Interviewer: The target is a YlbG family protein from the Terrabacteria group.

Target sequence: MEIARKLLIVYYNNPNCLKKVASFGNLIYHSTKLRYAYIYVDEKNHKQIMESIKKINGVIKVEVSLNDLSDLRFNI

Starting antibody Fv, with heavy (HC) and light (LC) chains each numbered sequentially: VH: QVQLLESGAELARPGASVKLSCKASGYTFTIYNMQWVRQRPGQGLEWIGAINPGKGRTRYSQKFKGKATLTADTSSSTASMQLSSLASEDSAVYYCARLTVRTNYWGQGTSVTVSS VL: DIQMTQSPSSLSASLGGKVTITCKANQDIRDDVAWYQHKPGKGPRLLIYYADSLLSGISSRFSGSGSGRDYSFSISNLEPEDAATYYCLQYLSLSLTFGGGTKLEIK

Designer: All structures and outcomes here are computational predictions, not assay measurements.

Interviewer: How does the first round go, with HC I31K/R57K in CDR-H1 and CDR-H2?

Designer: It is predicted to be deleterious, so the starting design stays. HC I31 sits against target I9, Y11 and Y36, and HC R57 against target L69, D71 and L72. The variant has no reliable pose, but a charged lysine may suit the first, largely hydrophobic patch poorly.

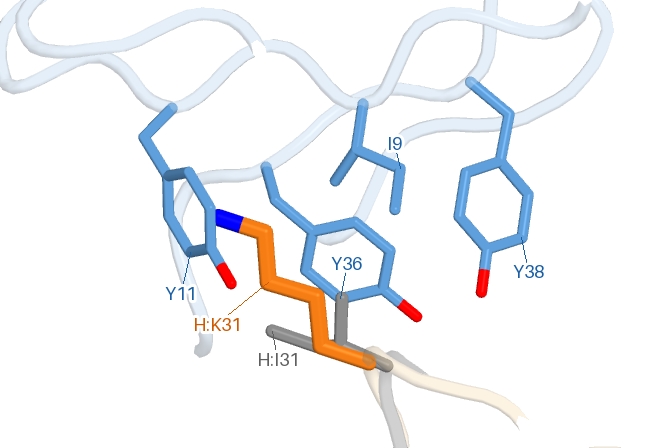
HC I31K overlaid on the earlier pose, with the old side chain gray, the new one orange and target I9, Y11, Y36 and Y38 blue. Throughout, dashed lines are the polar contacts of just the one model drawn; the description keeps to bonds found in a majority of the models.

Interviewer: And HC I31V with LC L89I, in CDR-L3?

Designer: The prediction is deleterious, with the pose uncertain. Valine is one carbon smaller than isoleucine and may cover that patch less well. LC L89 has no stable target contact, though replacing it could matter indirectly.

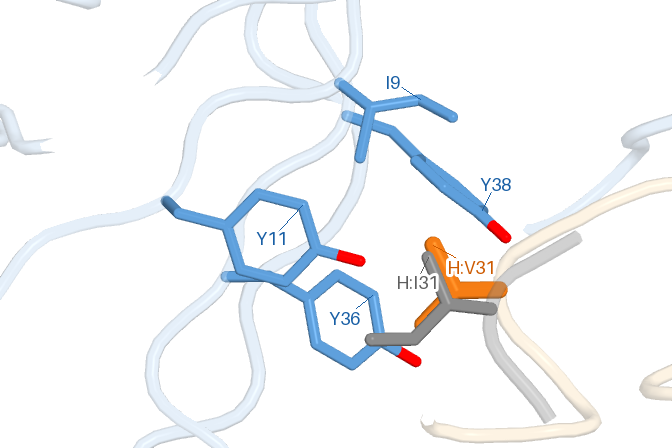
HC I31V with target I9, Y11, Y36 and Y38.

Interviewer: What about LC L92Y/L94H, both in CDR-L3?

Designer: This pair is predicted to be strongly beneficial and is carried forward. LC H94 keeps leucine's contacts with target N67 and D68 and adds a hydrogen bond to the D68 backbone. LC Y92 grazes target K6 and E43, where leucine has no lasting contact. Polar groups plausibly suit this polar surface, but neither substitution can take sole credit.

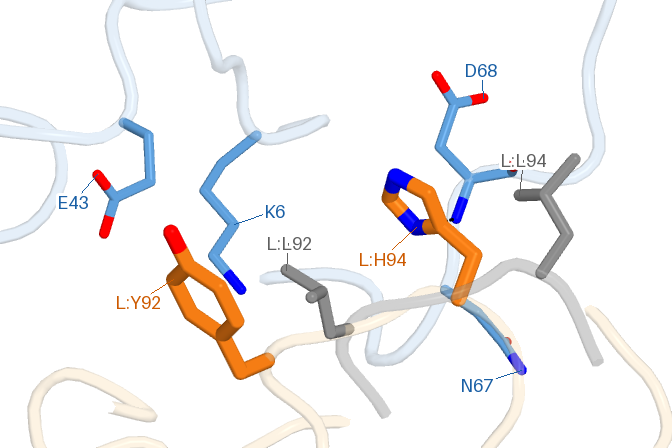
LC L92Y/L94H with target K6, E43, N67 and D68.

Interviewer: What comes of HC Y32F/T100V, in CDR-H1 and CDR-H3?

Designer: A strongly deleterious effect is predicted, and no dependable pose emerges. HC Y32 hydrogen-bonds to target Y11 and E63, while HC T100 brushes target E63, V64 and L66. Each substitution removes a hydroxyl, which may leave that glutamate short of polar partners.

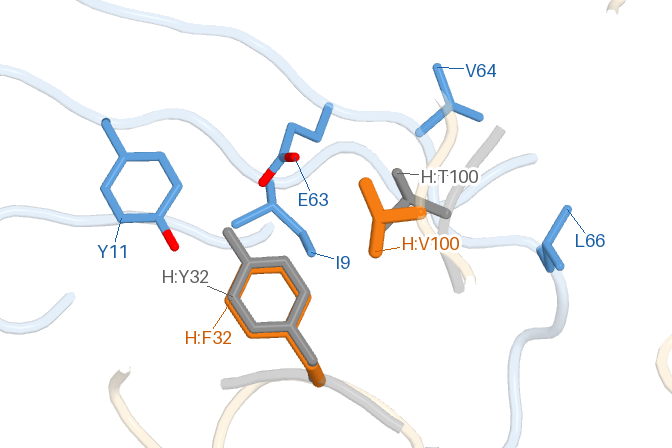
HC Y32F/T100V overlaid on the earlier pose, with target I9, Y11, E63, V64 and L66.

Interviewer: And HC T30Y in CDR-H1 with LC Y50D in CDR-L2?

Designer: They are predicted to be deleterious. HC Y30 reaches target L34, whereas threonine only skims target Y38. LC D50 forms a salt bridge with target K47 but gives up tyrosine's hydrogen bond and packing with target H46. The new contacts may not repay that loss.

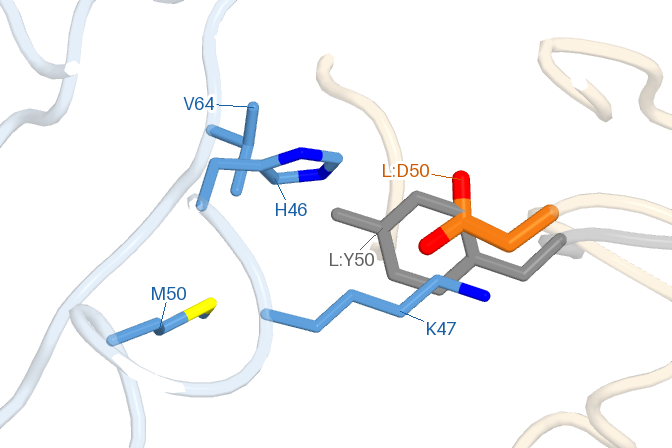
LC Y50D with target H46, K47, M50 and V64.

Interviewer: How does LC R30M/D32G fare in CDR-L1?

Designer: It comes out as strongly deleterious in the prediction. LC R30 pairs with target E43, and LC D32 with target K6. The variant cannot be placed reliably, but neither uncharged replacement can form a salt bridge, and glycine may also loosen the loop.

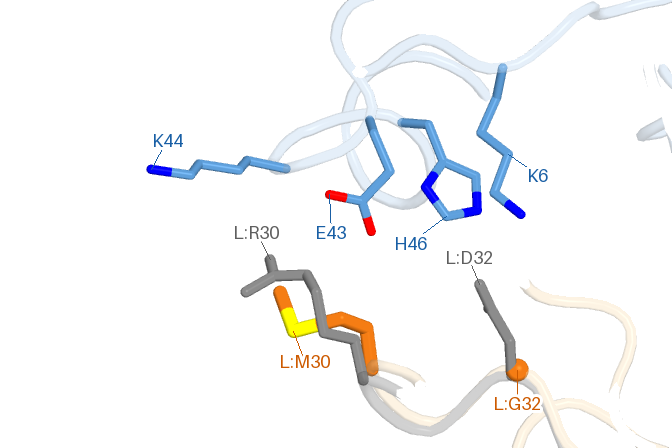
LC R30M/D32G overlaid on the earlier pose, with target K6, E43, K44 and H46.

Interviewer: What about HC K55V/T103N, in CDR-H2 and CDR-H3?

Designer: This round is predicted to be deleterious. HC V55 meets target L72 and F74, where lysine has no steady partner, and HC N103 turns a glancing contact with target E63 into a hydrogen bond. HC A50 loses target L69, but the contacts do not clearly explain the result.

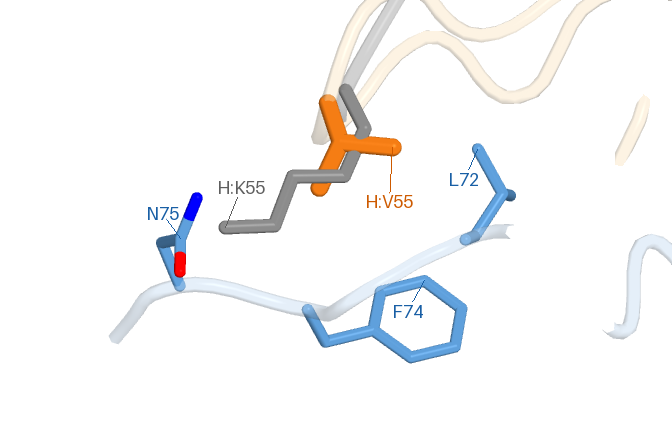
HC K55V with target L72, F74 and N75.

Interviewer: And HC L99F, in CDR-H3, with LC Y50M?

Designer: Together they are predicted to be highly deleterious, leaving the pose unresolved. HC L99 rests on target L66, where phenylalanine may be too bulky. Methionine at LC 50 lacks the ring and hydroxyl that tyrosine presents to target H46 and K47.

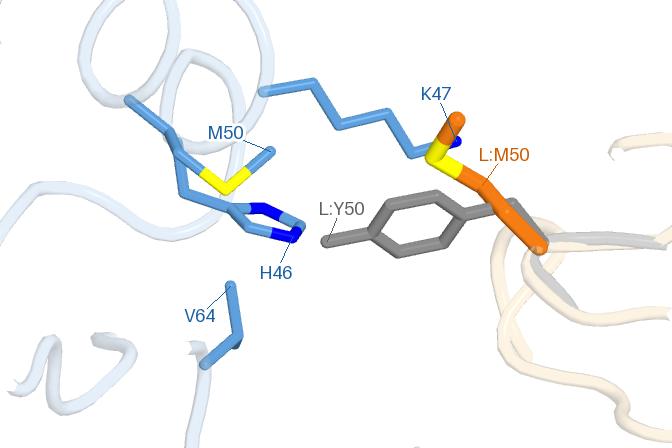
LC Y50M overlaid on the earlier pose, with target H46, K47, M50 and V64.

Interviewer: What happens with LC D32K/L96I, in CDR-L1 and CDR-L3?

Designer: The predicted effect is strongly deleterious, without a trustworthy pose. LC D32 lies near target E43, but its salt bridge is with target K6, which lysine would probably repel. Isoleucine's different branching may also disturb the fit of LC L96 against target L66 and N67.

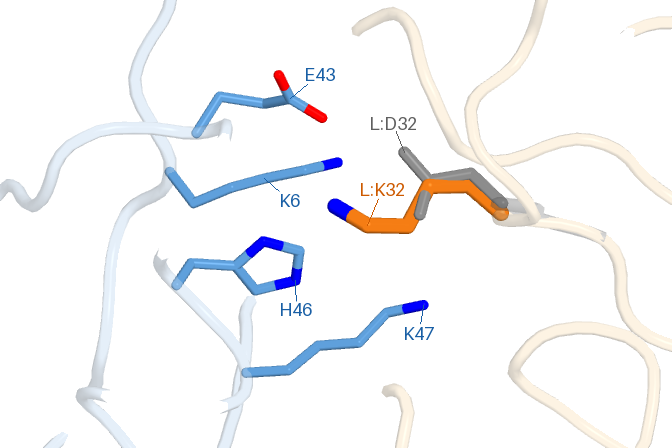
LC D32K overlaid on the earlier pose, with target K6, E43, H46 and K47.

Interviewer: And HC G54K/R57H, both in CDR-H2?

Designer: These are predicted to be beneficial, and join LC L92Y/L94H in the best design so far. HC K54 reaches target Y29 and L72, which glycine does not engage. HC H57 trades arginine's salt bridge with target D71 for a hydrogen bond to the target L69 backbone, while still lying against both. Either the added reach or the new bond could be responsible.

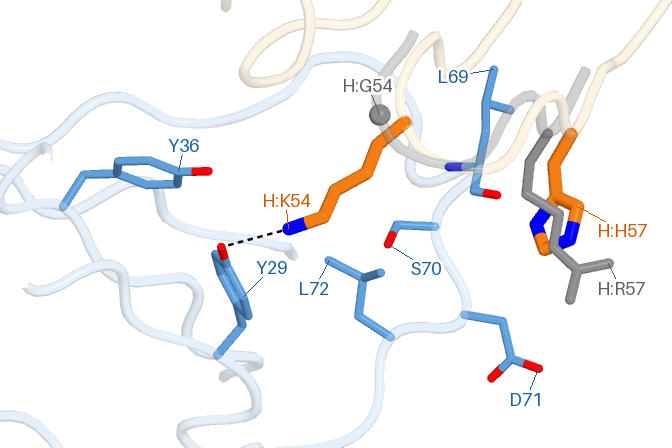
HC G54K/R57H with target Y29, Y36, L69, S70, D71 and L72.

Interviewer: How about HC I31R with LC H94S?

Designer: That combination is predicted to be strongly deleterious, and its pose is uncertain. Arginine brings a long, charged side chain to where HC I31 meets target I9 and Y36. Serine may be too short to reproduce the contacts of LC H94 with target N67 and D68.

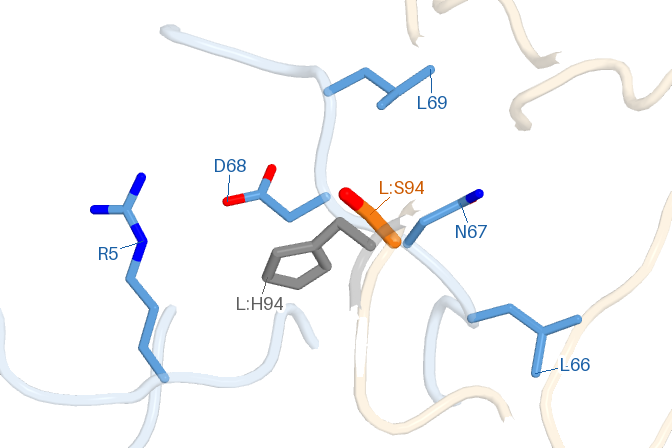
LC H94S overlaid on the earlier pose, with target R5, L66, N67, D68 and L69.

Interviewer: And HC R102T, in CDR-H3, with LC H94N?

Designer: The prediction is beneficial, so both enter the best design so far. LC N94 preserves histidine's contacts with target N67 and D68 and adds a hydrogen bond to target E2. HC T102 has no stable contact, but it removes a positive charge near target K54, possibly easing repulsion. Nearby, HC T103 gains a hydrogen bond to target E63. The two contributions cannot be separated.

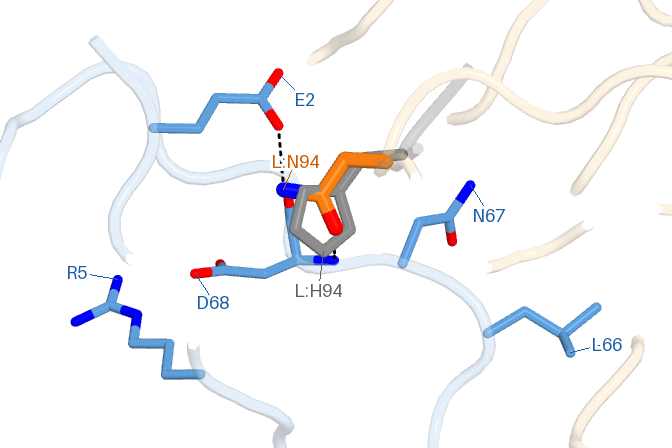
LC H94N with target E2, R5, L66, N67 and D68.

Interviewer: What does HC I31L/K54S do?

Designer: It is predicted to be highly deleterious. HC L31 lies against target Y36 and Y38 but loses isoleucine's contact with target I9. HC S54 drops the hydrogen bond and packing that lysine now has with target Y29. Shape at the first site and reach at the second may both matter.

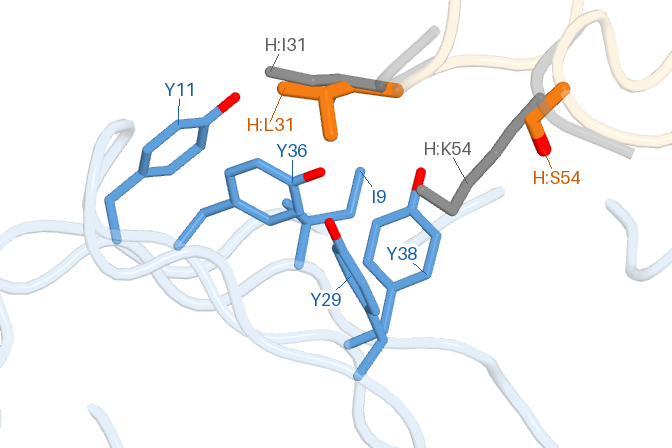
HC I31L/K54S with target I9, Y11, Y29, Y36 and Y38.

Interviewer: And LC Y50Q/L96H?

Designer: Strongly deleterious, according to the prediction, with no settled pose. Glutamine cannot offer target H46 and K47 an aromatic face, and histidine puts a polar ring where leucine meets target L66. Either could spoil the fit.

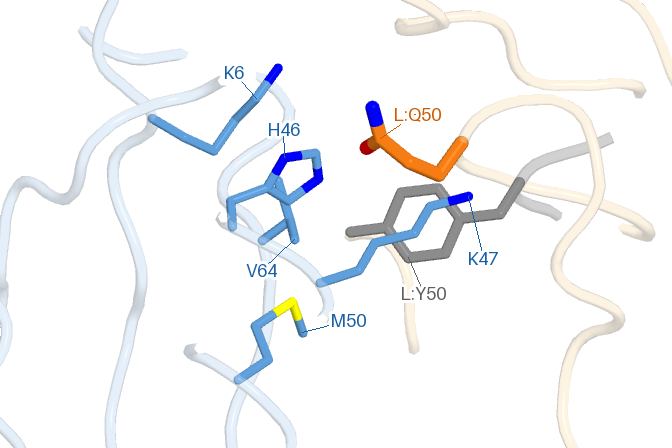
LC Y50Q with target K6, H46, K47, M50 and V64.

Interviewer: What about LC Y50R/N94Y?

Designer: A strongly deleterious result is predicted. LC R50 gains a salt bridge with target E43 but loses the hydrogen bond to target H46 and the contact with K47. LC Y94 reaches target F74 while giving up hydrogen bonds to target E2 and the D68 backbone. HC I31 also loses target I9. The old contacts seem worth more than the new.

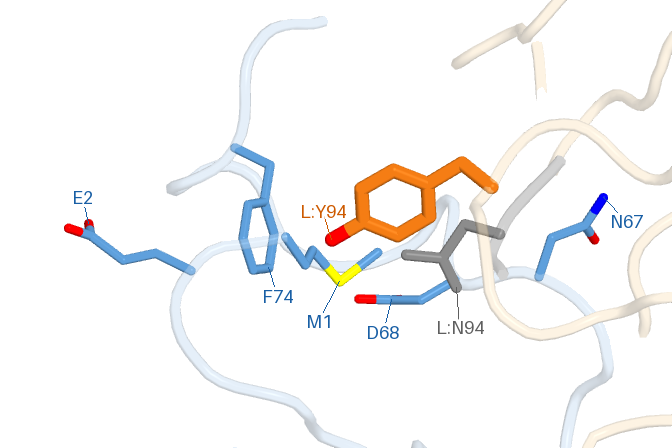
LC N94Y with target M1, E2, N67, D68 and F74.

Interviewer: How does HC N33D/V101Q fare, in CDR-H1 and CDR-H3?

Designer: It is predicted to be deleterious, and the pose shifts. HC N33 hydrogen-bonds to target S65 and N67; aspartate instead bonds to the target L69 backbone and sits near target D68, which may repel it. HC Q101 keeps valine's backbone pairing with target V64 and adds a hydrogen bond to target H46, apparently without compensating.

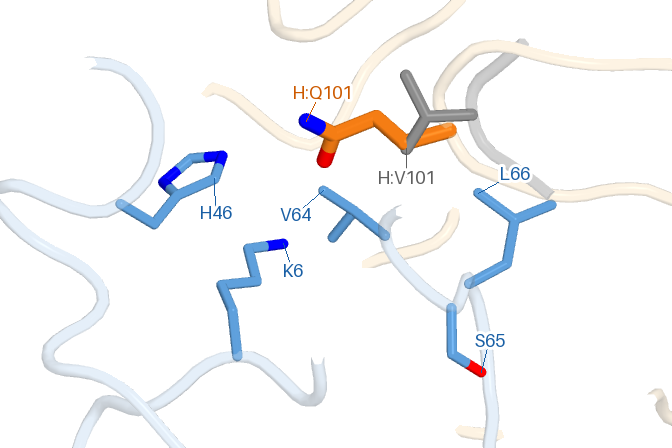
HC V101Q with target K6, H46, V64, S65 and L66.

Interviewer: And HC N33I with LC L96V?

Designer: The predicted effect is deleterious. HC I33 touches target N67 and L69, but its side chain cannot make asparagine's hydrogen bonds. The shorter LC V96 keeps target L66 and loses N67. Both may loosen the hold on this target loop.

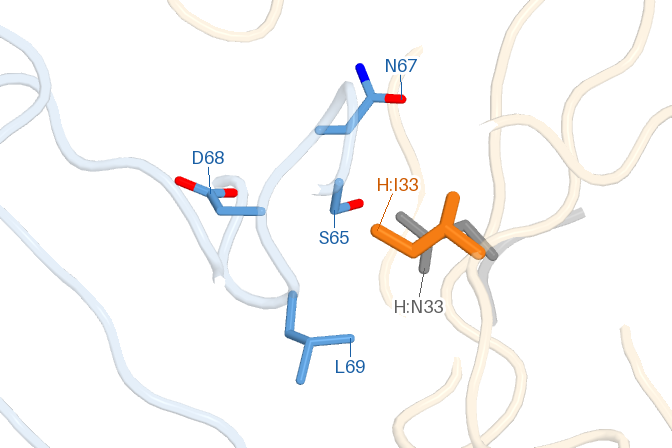
HC N33I with target S65, N67, D68 and L69.

Interviewer: Which design is best overall?

Designer: The one carrying HC G54K/R57H/R102T and LC L92Y/L94N, a set predicted to be strongly beneficial relative to the start, with a confidently modelled interface.

Final sequence: VH: QVQLLESGAELARPGASVKLSCKASGYTFTIYNMQWVRQRPGQGLEWIGAINPKKGHTRYSQKFKGKATLTADTSSSTASMQLSSLASEDSAVYYCARLTVTTNYWGQGTSVTVSS VL: DIQMTQSPSSLSASLGGKVTITCKANQDIRDDVAWYQHKPGKGPRLLIYYADSLLSGISSRFSGSGSGRDYSFSISNLEPEDAATYYCLQYYSNSLTFGGGTKLEIK

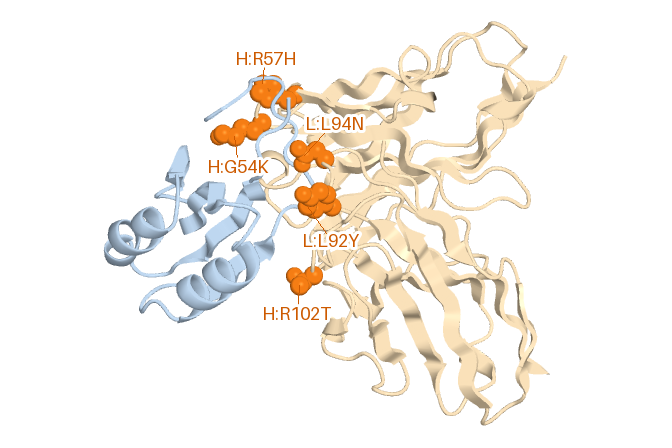
The final complex, with the target pale blue, the binder pale orange and side chains that differ from the start as orange spheres.

Interviewer: What does this target want from a binder?

Designer: Substitutions come in pairs here, so preferences at single positions are inferences. Around the target loop from S65 to L69, the predictions favor neutral hydrogen-bonding side chains, asparagine at HC 33 and asparagine or histidine at LC 94, with leucines at HC 99 and LC 96 against target L66.

On the target's strands, they favor isoleucine at HC 31 for I9 and Y36, tyrosine at HC 32 for Y11 and E63, and lysine's reach at HC 54 for Y29. They also favor tyrosine at LC 50 against target H46 and K47, salt bridges from LC R30 and D32 to target E43 and K6, and an uncharged HC 102.

They disfavor removing those salt bridges, reshaping or charging HC 31, making HC 33 acidic or hydrophobic, and trading away LC Y50, even for a new salt bridge.